# A minibinder on a Chloroflexota Mrr domain

The binder covers a mixed surface of helices, strands and loops on a type IV restriction endonuclease Mrr domain-containing protein from Chloroflexota. Leucines and an isoleucine lie here among acidic residues and several exposed arginines. The target sequence may represent just one domain of the protein.

Target: MPSTRELCQLARQAGYEVIGEQQIRTNRWLLTLRDAEHAELLVLVQARRLVVAADVQDLAELVQLRRASRGILLVYGGTFSPAAQRTLAELPGAPLQLCGALPPAAPPAPDERIKVVAPHPIG

Starting minibinder, 87 residues: GRVVSEAEARRLLRELIEEFLEDERENAAERRRRVQAFFRDLEAEARRRGDALDPEALARLRRSFAPPEGPYASVQPDLFEEVRREQ

Every structure and every effect on binding described here comes from computation, not experiment. Each round applies one or more swaps to the incumbent, the best design so far, and is judged against it.

## The central patch and its charged border

Round 1. With R11G+R60W+E86D in the binder, predicted binding weakens sharply. In the starting design, R60 forms a salt bridge with target E61, E86 forms one with target R86, and R11 sits near the like charge of target R49. Tryptophan cannot keep the first bridge, aspartate shortens the reach of the second, and glycine tends to loosen a helix. The variant has no reliable pose, and the three effects cannot be separated.

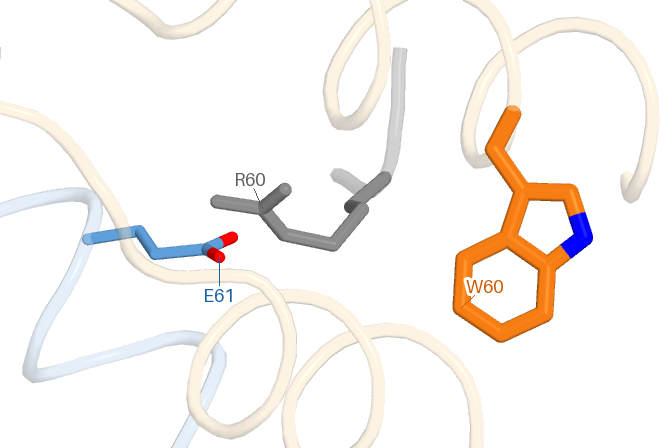
R60W beside target E61, overlaid on the incumbent's pose, with the old side chain gray, the new one orange and target residues blue. In every panel, a dashed line is a polar contact in that particular model; the text goes by what most predictions agree on, which may be fewer bonds.

Round 2. It seems that L13F+R34D+L42D is strongly unfavorable to predicted binding. Binder L13 only grazes target L50, R34 rests on target Q23, and L42 packs against target L65 and R66. A short, charged aspartate is a poor substitute for leucine against nonpolar atoms, so L42D is a suspect. With no trustworthy complex to inspect, the other swaps remain suspects too.

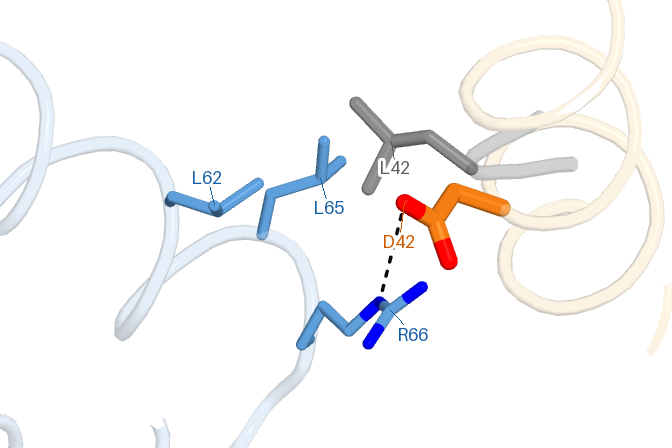
L42D with target L62, L65 and R66.

Round 3 looks at F65V, and the predicted call is reduced binding. The binder's phenylalanine lies against target I24 and D58, whereas valine only brushes target I24, R25 and R28. Both side chains are nonpolar, which suggests that this spot needs size and reach as well.

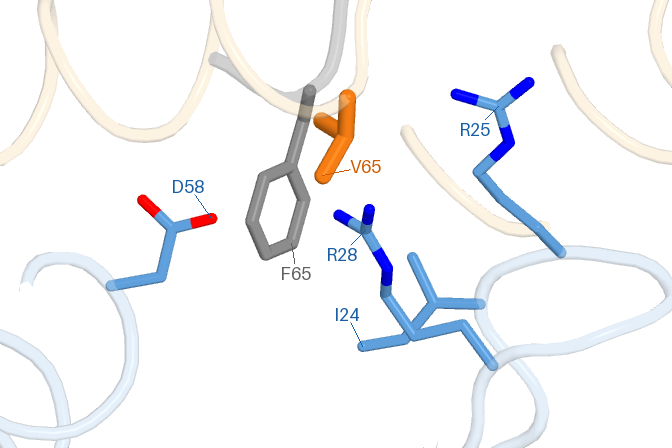
F65V among target I24, R25, R28 and D58.

Round 4. With L42K+L53M+D54E, modelled binding falls steeply. Binder L42 and L53 both pack on target L65, which D54 hardly reaches. The methionine and glutamate are fairly conservative changes, but lysine puts a positive charge where L42 also meets target R66. That may be the trouble, although no pose is dependable and neither charged replacement for L42 is tested alone.

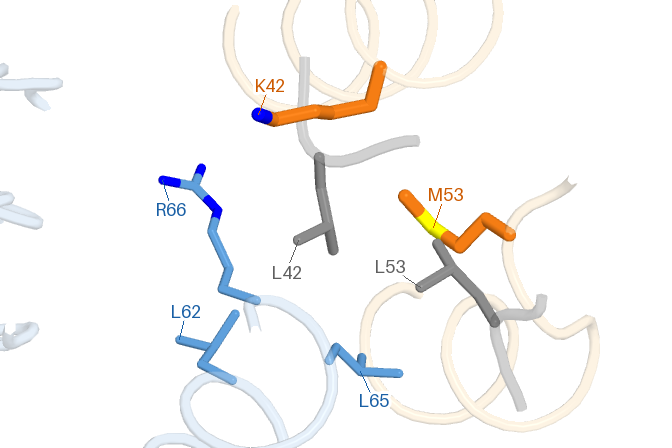
L42K and L53M near target L62, L65 and R66, overlaid on the incumbent's pose.

Round 5. R11I+E15L+L61E appears highly unfavorable to predicted binding. The first two swaps remove binder charges near target R49, including the salt bridge from E15. The third replaces a leucine that packs on target D58, E61 and L62. A glutamate there would face acidic neighbors, so repulsion is plausible, but the variant finds no convincing placement and blame cannot be assigned.

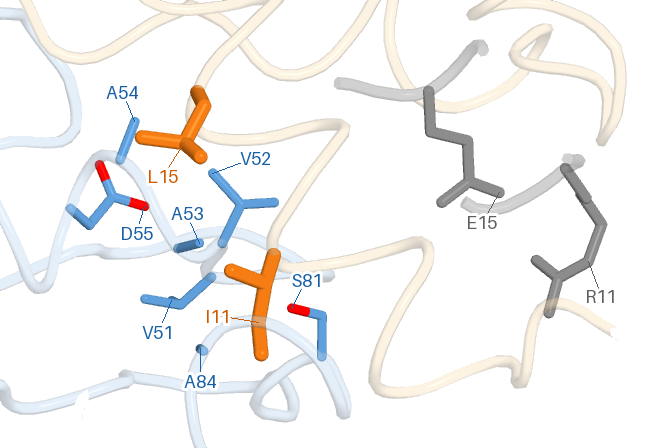
E15L and R11I overlaid on the incumbent's pose, with target V51 through D55, S81 and A84.

Round 6 tries S64V+L79F+E86R, and the prediction is much weaker binding. Binder S64 hydrogen-bonds to target D58, which a valine side chain cannot do. E86R turns the partner of target R86 into a like charge, and L79F adds bulk at a glancing contact with target V52. Any of these could contribute, and the modelled complex is too uncertain to say which.

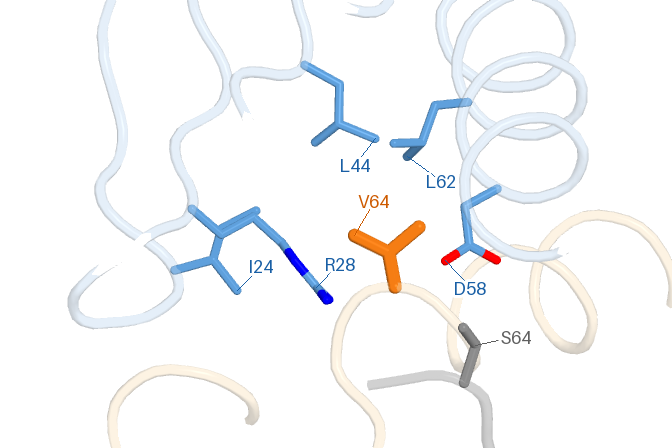
S64V overlaid on the incumbent's pose, with target I24, R28, L44, D58 and L62.

Round 7. With V35W, computed binding drops a long way. The binder's valine makes only faint contact with target I24, and the tryptophan variant has no credible pose. The large ring may crowd the interface or the binder's own core. A light contact does not necessarily mean there is room to fill.

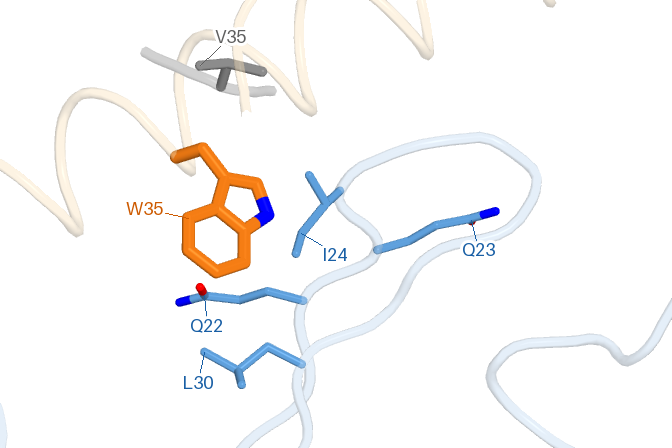
V35W near target Q22, Q23, I24 and L30.

Round 8. R60Y proves very unfavorable to binding in the model. Binder R60 both packs against target E61 and pairs with its charge, while tyrosine is neutral and leaves the pose unresolved. This single swap points to the value of the salt bridge. Losing it could also account for round 1, where another aromatic takes this position.

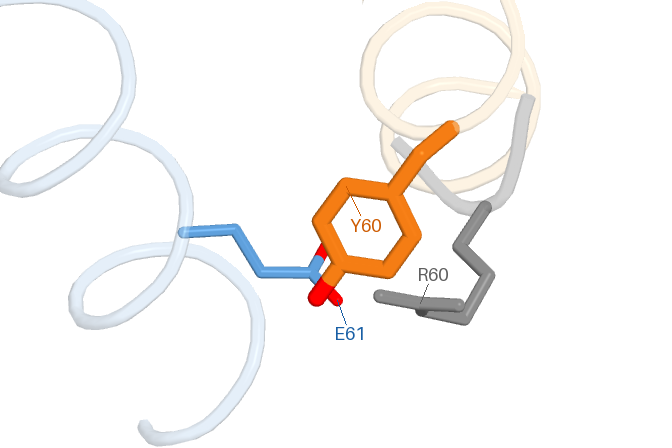
R60Y beside target E61, overlaid on the incumbent's pose.

## The target's arginine-bearing loops

Round 9 looks at E15A, and the predicted call is enhanced binding. Binder E15 forms a salt bridge with target R49, whereas alanine has no consistent target contact. The hydrogen bond from binder D23 to target T26 also disappears, so the contacts do not explain the gain. Alanine's strong preference for helices may help. The bridge is evidently dispensable, making its loss an unlikely sole cause of the round 5 result. E15A enters the incumbent.

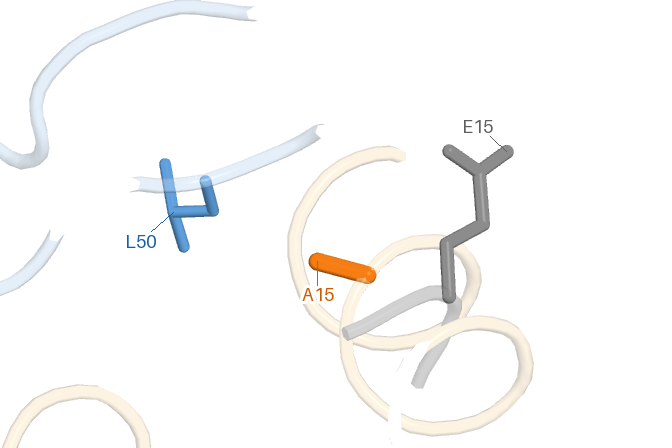
E15A near target L50, with the old binder overlaid on the new pose.

Round 10. With D51Q, predicted binding holds about steady. The binder's aspartate pairs with target R67, and glutamine packs against that arginine instead. Nearby, binder R49 gains a salt bridge with target E40 and moves its hydrogen bond from the backbone of target L65 to that of R66. Binder E45 loses its bridge to target R66. These exchanges seem to cancel, and the incumbent keeps D51.

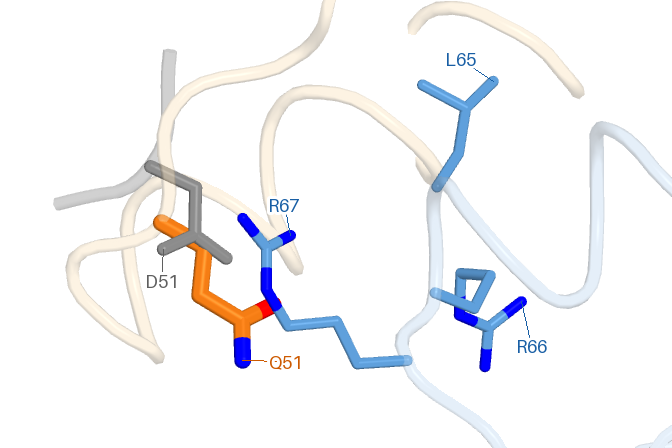
D51Q with target L65, R66 and R67.

Round 11. It seems that E18V is severely unfavorable to predicted binding. Binder E18 has no lasting contact with the target, yet the valine variant cannot be placed with any confidence, so contacts offer no explanation. Valine suits helices less well than glutamate, and the swap also removes negative charge from a binder facing many arginines. Either could matter.

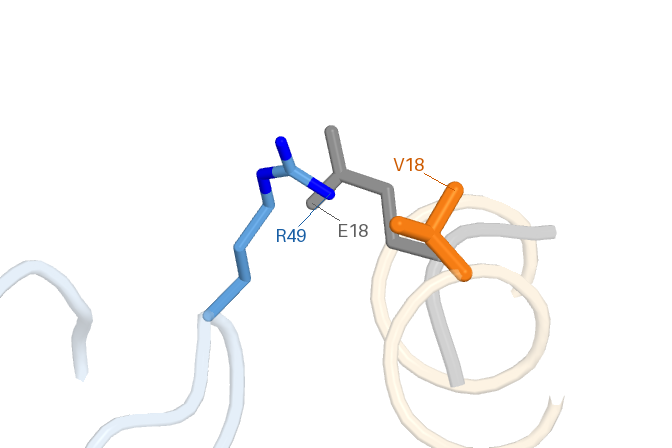
E18V and target R49.

Round 12 tests L16D, and the prediction is stronger binding. Binder L16 packs on target R48 in the starting design but has no stable contact in the incumbent. Aspartate packs on target R48 and R49, forms a salt bridge with R49, and hydrogen-bonds to the backbone of R49 and L50. The pose shifts, bringing binder L12 against target R49 and L50, and binder A15 against target R49.

A short carboxylate probably suits this loop because it can meet both the arginine's charge and the backbone amides. An acid seems more useful here than one position earlier on the helix. The incumbent now carries E15A+L16D.

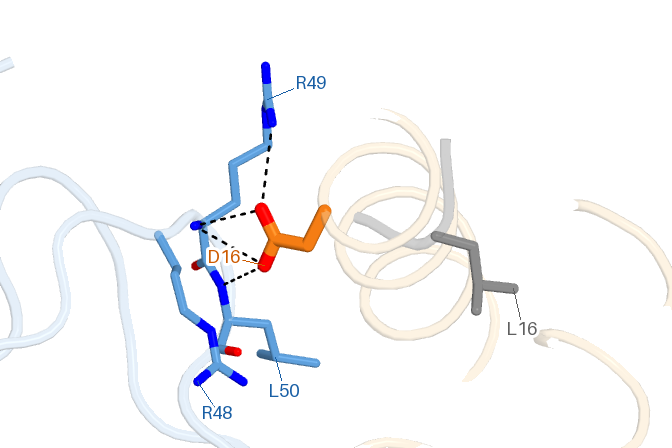
L16D with target R48, R49 and L50, the old binder overlaid on the new pose.

## Around the rim of the footprint

Round 13. With N27T, modelled binding weakens. Binder N27 just brushes target T26, and threonine makes no regular contact. So small a change in contacts hardly explains the result, though a branched side chain may disturb the local helix. N27 stays.

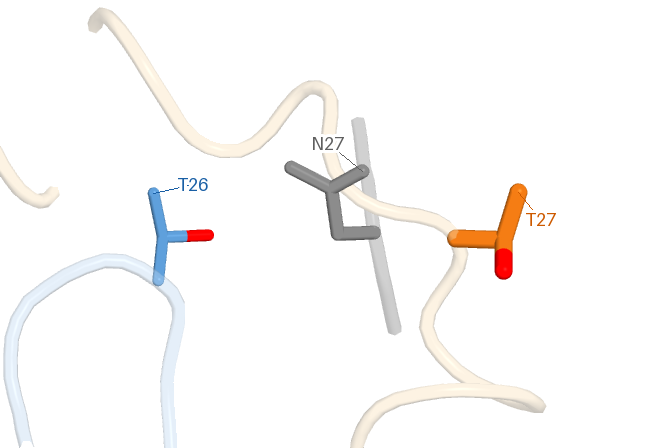
N27T near target T26.

Round 14. A9L appears unfavorable to predicted binding. Binder A9 packs on target L50, but the larger leucine loses that contact and the pose moves. Binder D78 picks up packing on target V52 and A83 and a hydrogen bond to S81. Meanwhile, binder D16 loses its packing, salt bridge and backbone hydrogen bond with target R49. The added bulk probably displaces the helix, trading a valuable anchor for less useful contacts. A9 stays.

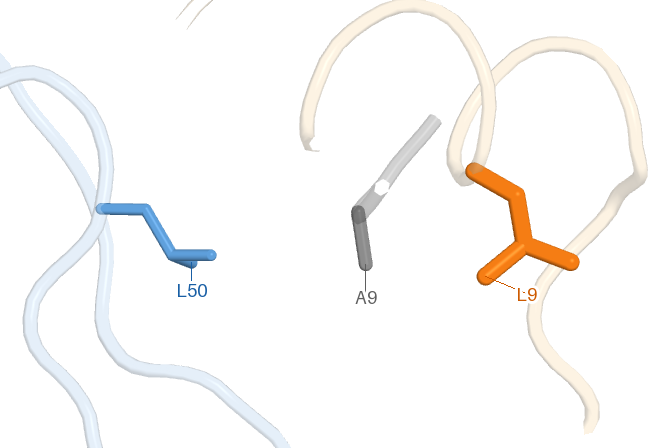
A9L and target L50.

Round 15 looks at R49D in the binder, and the predicted call is reduced binding. This arginine sits near the like charges of target R66 and R67, so an acid might look like a natural fit. However, it also packs on R66 and hydrogen-bonds to the backbone of target L65. The aspartate variant adopts a different pose, pairing with target R25 instead. The arginine's reach and hydrogen bonding seem to outweigh any repulsion, and the incumbent retains it.

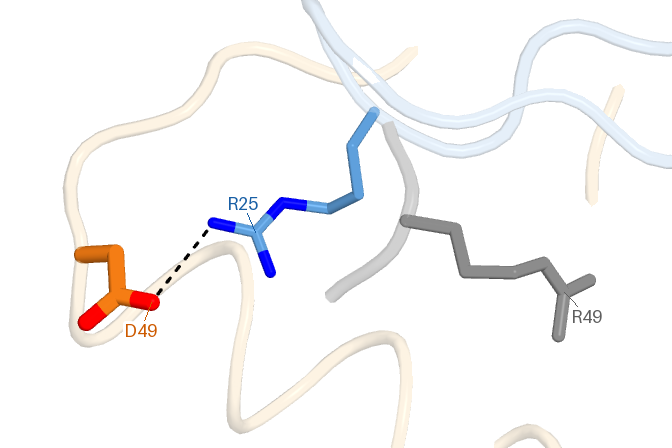
Binder R49D and target R25, with the old binder overlaid on the new pose.

Round 16. With R31N+P71F+S74T, predicted binding improves. Binder R31 packs on target R25, while asparagine only skims target I24, R25 and T26, taking a positive charge away from that arginine. Binder P71 scarcely meets target R28, R48 and D55, whereas phenylalanine packs on target V52, A54 and D55. Neither serine nor threonine at binder position 74 holds a contact. The ring covering a small nonpolar patch is an appealing explanation, but no variant isolates it. All three swaps are kept.

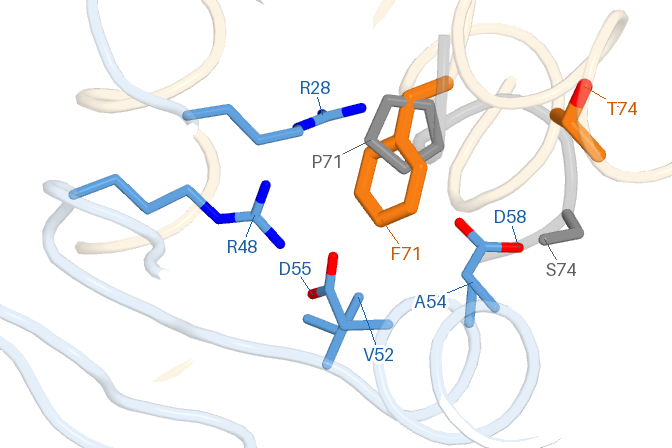
P71F and S74T with target R28, R48, V52, A54, D55 and D58.

## The whole interface

The best design overall carries E15A+L16D+R31N+P71F+S74T. It is predicted to bind far better than the starting design, and its interface is modelled with confidence.

Final sequence: GRVVSEAEARRLLRADIEEFLEDERENAAENRRRVQAFFRDLEAEARRRGDALDPEALARLRRSFAPPEGFYATVQPDLFEEVRREQ

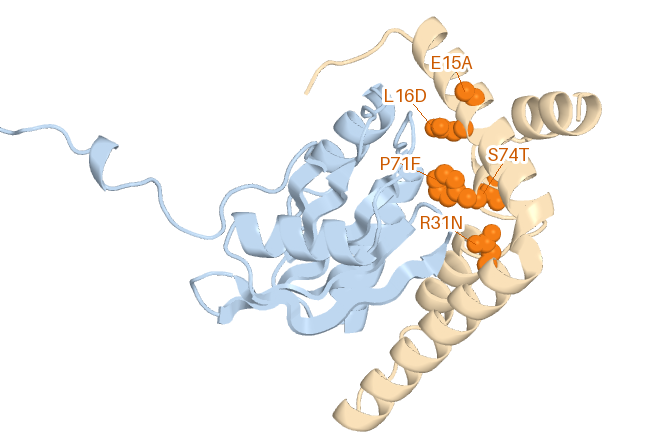
The final complex, with the target pale blue, the binder pale orange and the side chains that differ from the start as orange spheres.

The predictions favor a nonpolar center. Binder F38 and F65 cover target I24, while binder L42, L53, A57 and L61 line the target helix from D58 to R66. Position 65 does better with a large ring than with valine. Charges at binder 42 and 61 look risky, though they are tested only alongside other swaps. Binder F71 extends the packing to target V52 and A54, with its individual contribution unknown.

Around that center, the models favor precisely placed polar groups. Target R49 and the adjoining backbone take an aspartate at binder 16, with alanine preferred over glutamate at 15. Target E61 calls for arginine at binder 60, and the backbone around target L65 and R66 for arginine at binder 49. In the final model, binder S64 hydrogen-bonds to target D58, and binder D23 and E24 pair with target R25. Binder 51 accepts aspartate or glutamine.

The predictions argue against extra bulk at binder 9 and 35, aromatics at 60 and a charge reversal at 49. They also disfavor valine at 18 and threonine at 27, even though those positions have little or no contact with the target.